# Designing a minibinder against a TACK-group nucleotidyltransferase domain, mutation by mutation

The target is a nucleotidyltransferase domain-containing protein from the TACK group of archaea; enzymes of this family transfer a nucleotide onto an acceptor molecule. The site is mostly a helical surface, with greasy side chains set among charged ones, plus some nearby loops. The binder is a 77-residue helical minibinder.

Nothing here has been measured: the structures and the binding outcomes alike are computed predictions.

Target sequence: MSLEKIKEPYRSLIEKLLDLLLSKLGDKLVSVIVYGSVARGSARKDSDIDLLIIAESLPKSRMMRQKLFLSIEGNLEPLMNDLWDKGFYLDFSPIMLSPEEASKIRPIYLDMVEDSIILYDKNGFFKSRLNGVT

Starting binder: QIDIKMLKKYLEKVFLEQVEKTGRKIKVDEFLKFIDSSDLNIILEAVNKSGGKSPKRIYKILKRFVKALLDEYEENQ

Folding the sequences together gives this model.
């Protein structure tokens, strides 16, 4: 449903990423949100895919979070390389937050109020916080 | 495989590109001071494990780490 708002080649890539996030993080995964140009439908071939990922039990180190994301996305490397060969110079741009960190009001949430696409949201965690910003 | 000296050079290059692209006003020496040895080791391990022999893949990995470092730097201001 919400994935239908996202254009190819981003939709298929994001769908596969969501499956990997669910598989690797399981019950720890709280929310997955696409925002930015991909969510607005204005992405260029060189646009990154902006993601907000909320999960429990994340490492405190932001560098360790990026390392975790790399391990999750590993199976997508051949597909992403193929897209690069076709002129889509895209990459994921993940922000990973704990539920506690995500509960604080953040300037980036203002960019998400009208244009974000919520792909996964356990118990409405992110949706309820987004409503609080308005 | 890359070492710490080469990693620092790549991080500086990617940092300068990201600052130019986003219009941020962070000096490279301030950014490099912000990166401690623990961060460098985490990044080095990730690049050597996940970057393979592909310069494009290594660049993508470094760009993600630089973006995360920039976000962390700004939060500590």
């Amino acid at each position: 449903m919400s994935l239908e708002k996202i254009k190819e080649p981003y939709r298929s890539l994001i769908e596969k990423l969501l499956d990997l996030l669910l598989s690797k993080l399981g019950d720890k995964l709280v929310s997955v949100i696409v925002y930015g140009s991909v969510a607005r439908g204005s992405a260029r071939k060189d646009s990154d895919i902006d993601l907000l990922i909320i999960a429990e039990s994340l490492p405190k180190s932001r560098m360790m979070r990026q390392k975790l994301f790399l391990s999750i996305e590993g199976n997508l490397e051949p597909l992403m390389n193929d897209l690069w060969d076709k002129g889509f110079y895209l990459d994921f741009s993940p922000i990973m937050l704990s539920p506690e960190e995500a509960s604080k009001i953040r300037p980036i949430y203002l960019d998400m109020v009208e244009d974000s696409i919520i792909l996964y949201d356990k118990n409405g965690f992110f949706k309820s916080r987004l409503n609080g910003v308005t | 495989q890359i070492d710490i000296k080469m990693l620092k050079k790549y991080l500086e290059k990617v940092f300068l590109e990201q600052v130019e692209k986003t219009g941020r006003k962070i000096k490279v020496d301030e950014f490099l001071k912000f990166i401690d040895s623990s961060d460098l080791n985490i990044i080095l391990e990730a690049v050597n494990k996940s970057g393979g022999k592909s310069p494009k893949r290594i660049y993508k990995i470094l760009k993600r780490f630089v973006k995360a470092l920039l976000d962390e730097y700004e939060e500590n201001q």

On the target, the site centers on M63, Q66, K67, F69, L70 and E73, with E77, W84, D91 and F92 toward one side and D48 in a separate loop. The binder uses its helices 3 and 4. In the starting model, binder F65 sits against the target's M63, Q66 and L70, while binder R64 touches F69 and forms salt bridges with E73 and D91. Each round below is compared with the working design, meaning the best one so far.

## Round 1: D39I + R64Y

When D39I + R64Y is introduced, the complex with the target is predicted to be much weaker. D39, on helix 3, touches the target's M63, and isoleucine still does. R64, on helix 4, changes more: tyrosine gains contacts with the target's Q66, L70, F92 and P94 and keeps F69, but the salt bridges to E73 and D91 are gone. A likely reason is that tyrosine has no positive charge to offer those two acids, though the pair doesn't separate the two mutations. The starting design stays the working design.

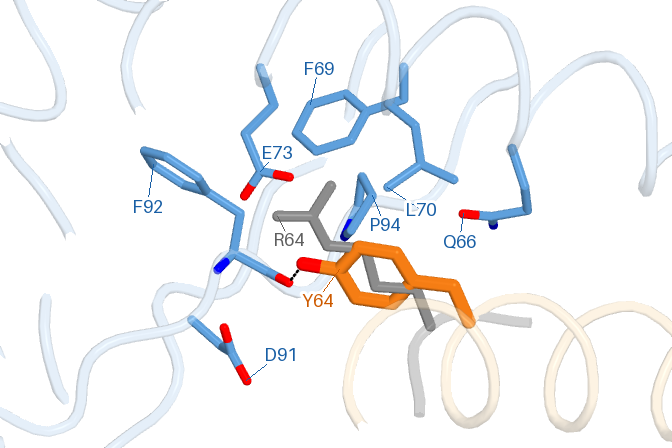
Close-up of R64Y, with the old side chain in gray, the new one in orange and the target's Q66, F69, L70, E73, D91, F92 and P94 in blue. The close-ups each come from a single predicted structure, whose polar contacts are dashed; the description keeps to bonds found in a majority of the models.

## Round 2: R64Q + F65V

A change is made to the binder: R64Q + F65V. The predicted outcome for binding is a large decline. Glutamine at 64 hydrogen-bonds to the target's Q66 and E73, replacing arginine's salt bridges to E73 and D91 and its contact with F69. Next to it on helix 4, valine at 65 keeps M63 but loses Q66 and L70. One position gives up charge and the other gives up size, which probably both matter, but this round can't say how much each costs. Neither mutation is kept.

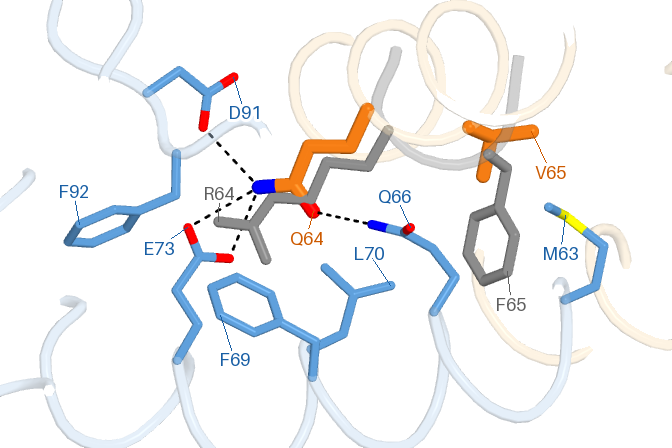
Close-up of R64Q and F65V with the target's M63, Q66, F69, L70, E73, D91 and F92.

## Round 3: K9E

The K9E variant's grip on the target is predicted to be about the same as before. K9 is on helix 1, away from the interface, and neither lysine nor glutamate makes a steady contact with the target. Even a full charge reversal seems to matter little here, presumably because nothing on the target is close enough to feel it. The working design keeps K9.

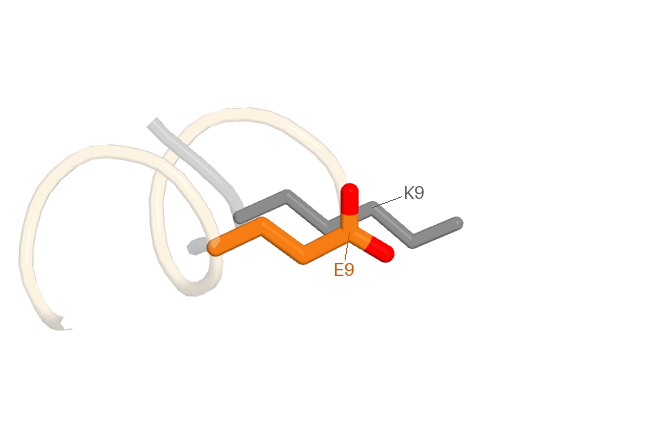
Close-up of K9E, where no target residue is close enough to be drawn.

## Round 4: F65S

Relative to the working design, F65S seems to disfavor complex formation with the target, a plain decline in the prediction. This is F65 changed on its own. The phenylalanine covers the target's M63, Q66 and L70; serine keeps M63, swaps its contact with Q66 for a hydrogen bond, and loses L70. Nearby, binder K53 picks up a salt bridge with the target's E77, which evidently doesn't make up the difference. The simplest inference is that a small polar side chain can't replace a large greasy one against M63 and L70. F65 stays.

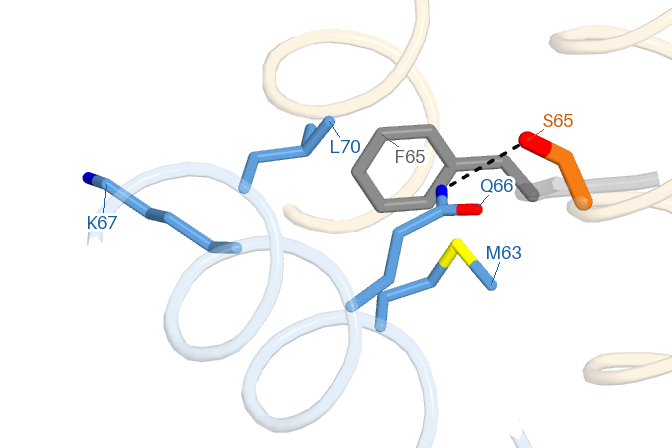
Close-up of F65S with the target's M63, Q66, K67 and L70.

## Round 5: E45Q + R64Q

With E45Q + R64Q, this binder is predicted to grip the target worse. E45, on helix 3, has a salt bridge with the target's K67; glutamine reduces that to a hydrogen bond. At 64, glutamine hydrogen-bonds to the target's Q66 and E73 and to the backbone of F92, but the salt bridges to E73 and D91 and the contact with F69 disappear. Both mutations replace a charged side chain with a neutral one opposite a charged partner, which plausibly explains the loss, though not how it divides. Both are dropped.

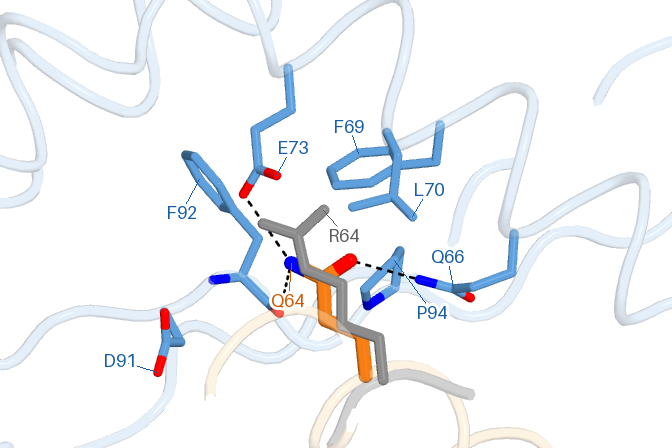
Close-up of R64Q with the target's Q66, F69, L70, E73, D91, F92 and P94.

## Round 6: A46E + L69N

A46E + L69N may render the binder, relative to the working design, less potent at binding the target, according to the prediction. A46, on helix 3, is only just within reach of the target's L70; glutamate there lies against K67 instead. L69, on helix 4, touches M63, and asparagine still does. The contact list shows little loss, so it doesn't really explain the result. One possibility is that polar asparagine is a poorer neighbor for greasy M63 than leucine. The working design is unchanged.

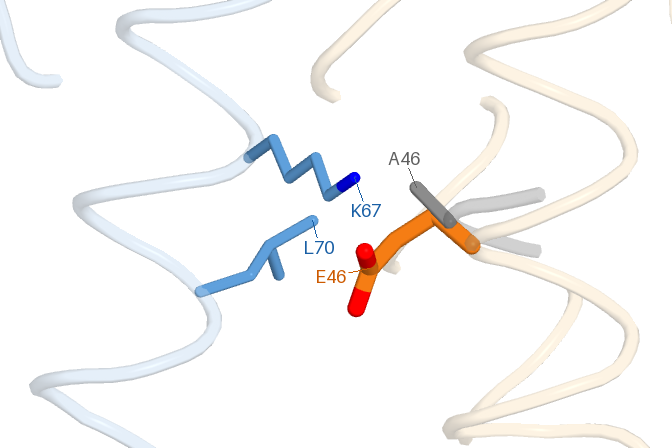
Close-up of A46E with the target's K67 and L70.

## Round 7: E72R + E75N

When E72R + E75N is introduced, the complex with the target is predicted to be weaker. Both residues are near the end of helix 4. E72 has only marginal contact with the target's R62 and M63, and arginine does no better. E75 forms salt bridges with the target's R62 and R106; asparagine keeps just a slight touch on R62. Removing negative charge, and adding positive charge, beside target arginines is a reasonable explanation. The two mutations aren't separated, and neither is carried forward.

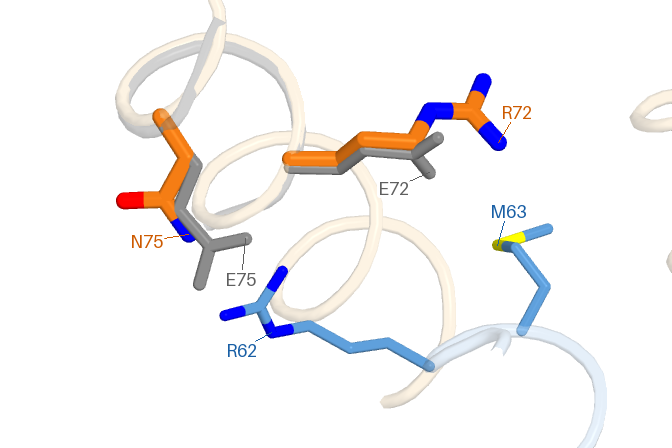
Close-up of E72R and E75N with the target's R62 and M63, the old binder laid onto the new pose.

## Round 8: A46S + K56R

A change is made to the binder: A46S + K56R. The predicted outcome for binding is an improvement. Serine at 46 stays at the fringe of the interface, near the target's K67 and L70. K56, at the start of helix 4's contact surface, lies against the target's W84; arginine keeps that contact and adds a salt bridge with D85. The new charge pair is the most visible gain, but A46S isn't ruled out as a contributor. Both mutations are carried forward in the new working design.

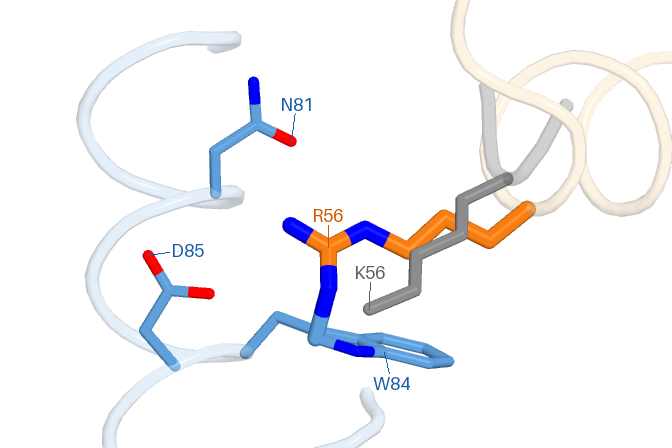
Close-up of K56R with the target's N81, W84 and D85.

## Round 9: R57A + R64K

The R57A + R64K variant's grip on the target is predicted to be about as tight as before. R57, on helix 4, has salt bridges with the target's E73 and E77, and alanine makes no steady contact at all. Lysine at 64 holds on to the salt bridges with E73 and D91, the contact with F69 and the hydrogen bond to the backbone of F92, and it adds L70. Binder K53 also gains a salt bridge with E77, which may partly cover for the missing arginine. With no gain predicted, R57 and R64 stay.

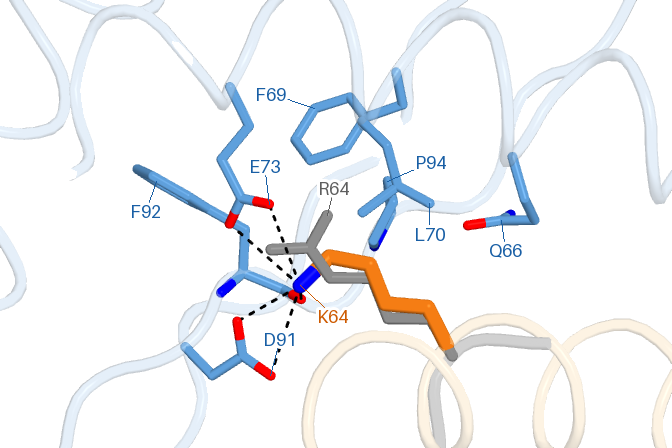
Close-up of R64K with the target's Q66, F69, L70, E73, D91, F92 and P94.

## Round 10: A68I

Relative to the working design, A68I seems to favor complex formation with the target, a plain improvement in the prediction. A68 is on helix 4 and touches only the target's Q66; isoleucine reaches R62 and M63 as well. The gain comes even though the model loses the salt bridges from binder K63 and K67 to the target's D48, and from E75 to R106. Since this is a single mutation, the credit is clear, and the larger greasy surface against M63 is the likely reason. A68I joins the working design.

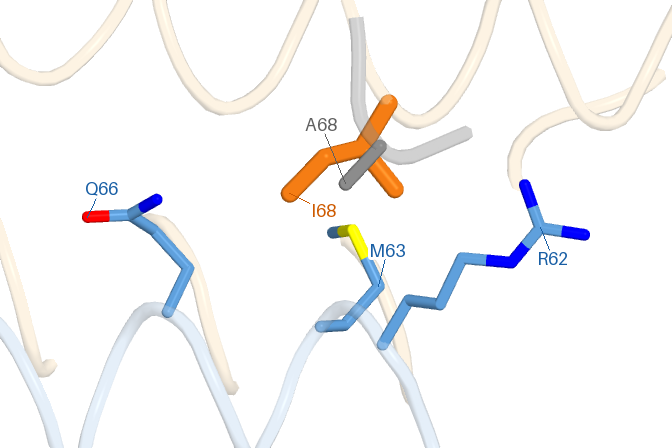
Close-up of A68I with the target's R62, M63 and Q66.

## Round 11: D39E + F65L

With D39E + F65L, this binder is predicted to grip the target far worse. Glutamate at 39 touches the target's M64 rather than M63. Leucine at 65 keeps M63 and Q66 but loses L70. The whole binding pose also shifts: binder I42 loses M63 and M64, and E45 loses its salt bridge with K67. Leucine is greasy but lacks phenylalanine's flat ring, which may be part of the problem, though D39E is mixed in. The working design stands.

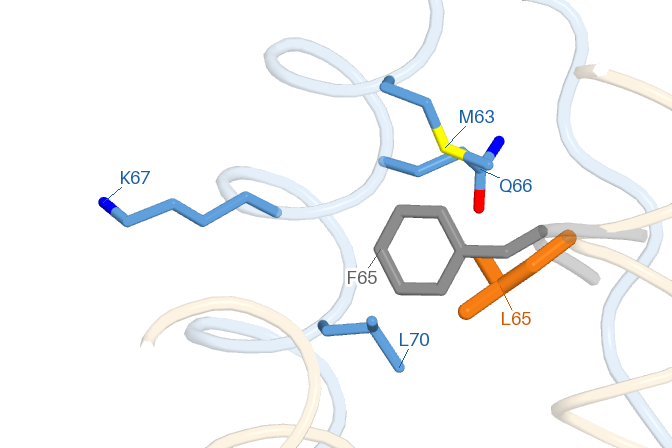
Close-up of F65L with the target's M63, Q66, K67 and L70.

## Round 12: I43K + R64M + F65L

I43K + R64M + F65L may render the binder, relative to the working design, far less potent at binding the target, again as a prediction. In the working design, I43 touches the target's M63, R64 pairs with E73 and D91, and F65 covers M63, Q66 and L70. For the variant, the model offers no arrangement reliable enough to read contacts from. Methionine does remove the charge that faced E73 and D91, which fits the decline, but three mutations at once leave the blame unassigned. None is kept.

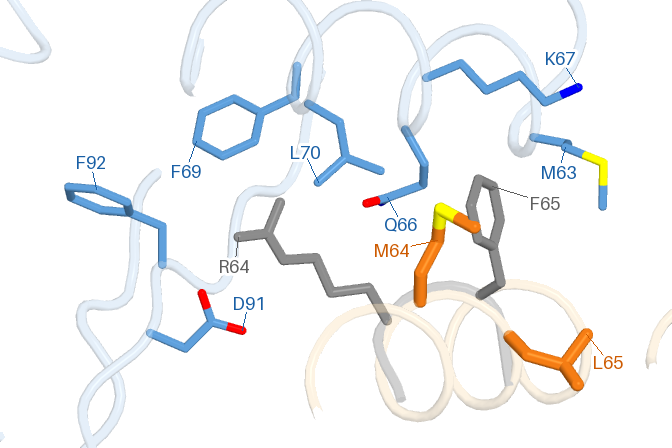
Close-up of R64M and F65L with the target's M63, Q66, K67, F69, L70, D91 and F92.

## Round 13: R57L + R64K

When R57L + R64K is introduced, the complex with the target is predicted to be about the same. Leucine at 57 still touches the target's E77 but can't form the salt bridges with E73 and E77. Lysine at 64 keeps D91 and Q66 and loses E73 and F69. Binder K60 moves from W84 to a salt bridge with D91, which may offset some of this. As in round 9, the lysine comes with a change at 57, so its own effect stays hidden. The working design keeps both arginines.

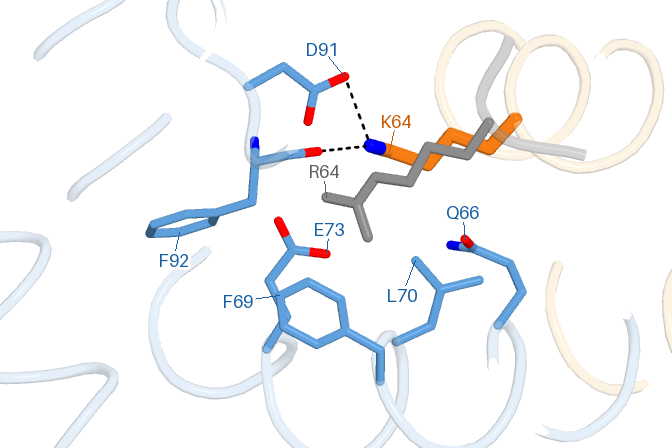
Close-up of R64K with the target's Q66, F69, L70, E73, D91 and F92.

## Round 14: R56Y + K63R + E72M

A change is made to the binder: R56Y + K63R + E72M. The predicted outcome for binding is an improvement. Tyrosine at 56 keeps the target's W84 but gives up the salt bridge with D85. Arginine at 63 forms a salt bridge with D48, which the lysine was only just reaching, and binder K67 pairs with D48 too. Methionine at 72 loses a salt bridge with R62 and only grazes R62 and M63. The renewed charge pairing at D48 is a plausible source of the gain, but no single mutation can be credited. All three are carried forward.

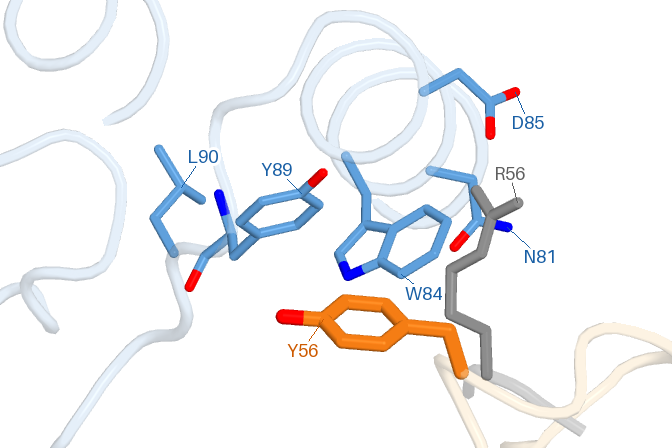
Close-up of R56Y with the target's N81, W84, D85, Y89 and L90.

## Round 15: K49E + Y56R + K60R

The K49E + Y56R + K60R variant's grip on the target is predicted to be no clearer gain or loss, about the same as before. The new contacts look generous: E49 pairs with the target's K67, R56 with D85, and R60 with E77, while R60 also touches M80 and W84. On the other side, binder R64 loses its hydrogen bond to the backbone of F92, and I68 loses M63. Those losses may cancel the added charge pairs, but the contacts alone don't settle it. The working design keeps K49, Y56 and K60.

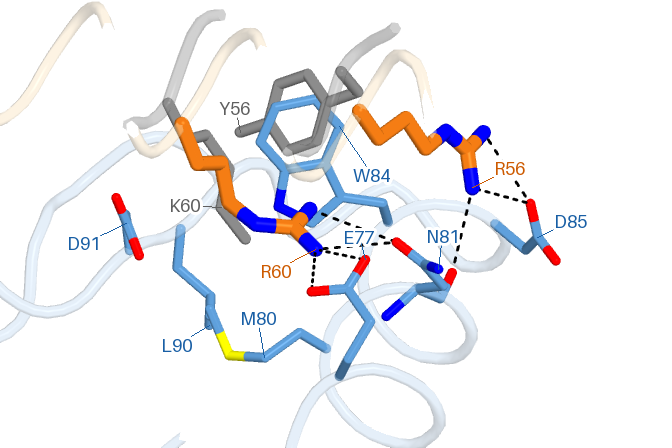
Close-up of Y56R and K60R with the target's E77, M80, N81, W84, D85, L90 and D91.

## Round 16: R64K

Relative to the working design, R64K seems to disfavor complex formation with the target, a plain decline in the prediction. Here the lysine is tested alone. It keeps the salt bridge with the target's D91, the contact with Q66 and the hydrogen bond to the backbone of F92, and it gains L70. It loses the salt bridge with E73, the contact with F69 and the hydrogen bond to Q66. Lysine has the same charge as arginine but a smaller charged group, which probably serves fewer partners at once. R64 stays.

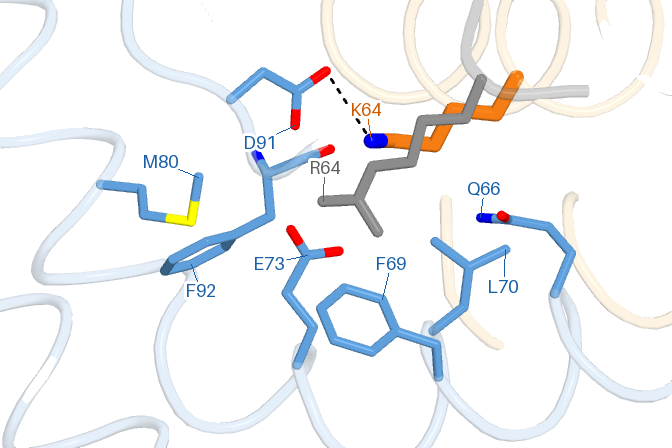
Close-up of R64K with the target's Q66, F69, L70, E73, M80, D91 and F92.

## The final design

The best design is the one from round 14, carrying A46S, K56Y, K63R, A68I and E72M. It is predicted to bind far better than the starting design, and its modelled interface is a confident one.

Final binder: QIDIKMLKKYLEKVFLEQVEKTGRKIKVDEFLKFIDSSDLNIILESVNKSGGKSPYRIYKILRRFVKILLDMYEENQ

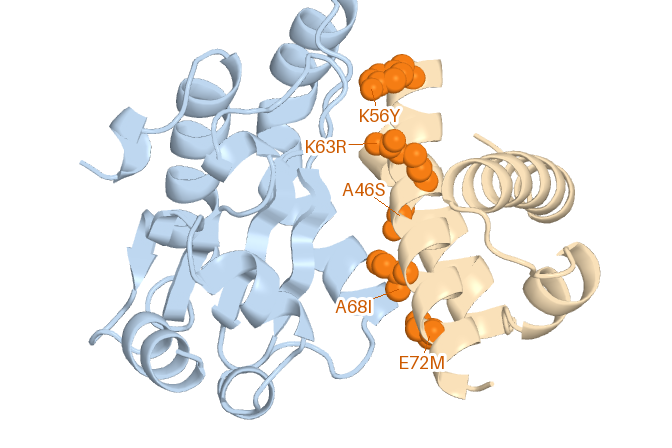
The whole final complex, with the target in pale blue, the binder in pale orange and the side chains that differ from the start as orange spheres.

## What this target wants from a binder

The predictions favor a greasy center on helix 4. Position 65 wants phenylalanine against the target's M63, Q66 and L70: serine alone weakens binding, and valine and leucine appear only in combinations that do much worse. Position 68 rewards isoleucine over alanine, the clearest single gain. L69 and helix 3's I42 and I43 also touch M63; polar replacements at 69 and 43 appear only in losing combinations, so keeping them greasy is sensible but not proven.

Beside that center, position 64 wants arginine, facing the target's E73 and D91. Uncharged tyrosine, glutamine and methionine all appear in weakened variants. Lysine is worse alone in the final background, yet passes without a clear loss in two earlier rounds alongside changes at 57. Position 57 itself looks more forgiving, though it was never tested alone.

Around the edge, matching charge is a reasonable guide but not a guarantee. Positive side chains at 63 and 67 suit the target's D48, and negative ones at 45 and 75 suit K67 and R62. Position 56 works with either arginine or tyrosine against W84. But A68I helps while charge pairs are lost, and round 15 adds several without a clear gain. So the predictions favor protecting F65, R64 and I68 first, avoiding small or polar side chains at 65 and uncharged ones at 64, and treating extra salt bridges at the rim as a bonus.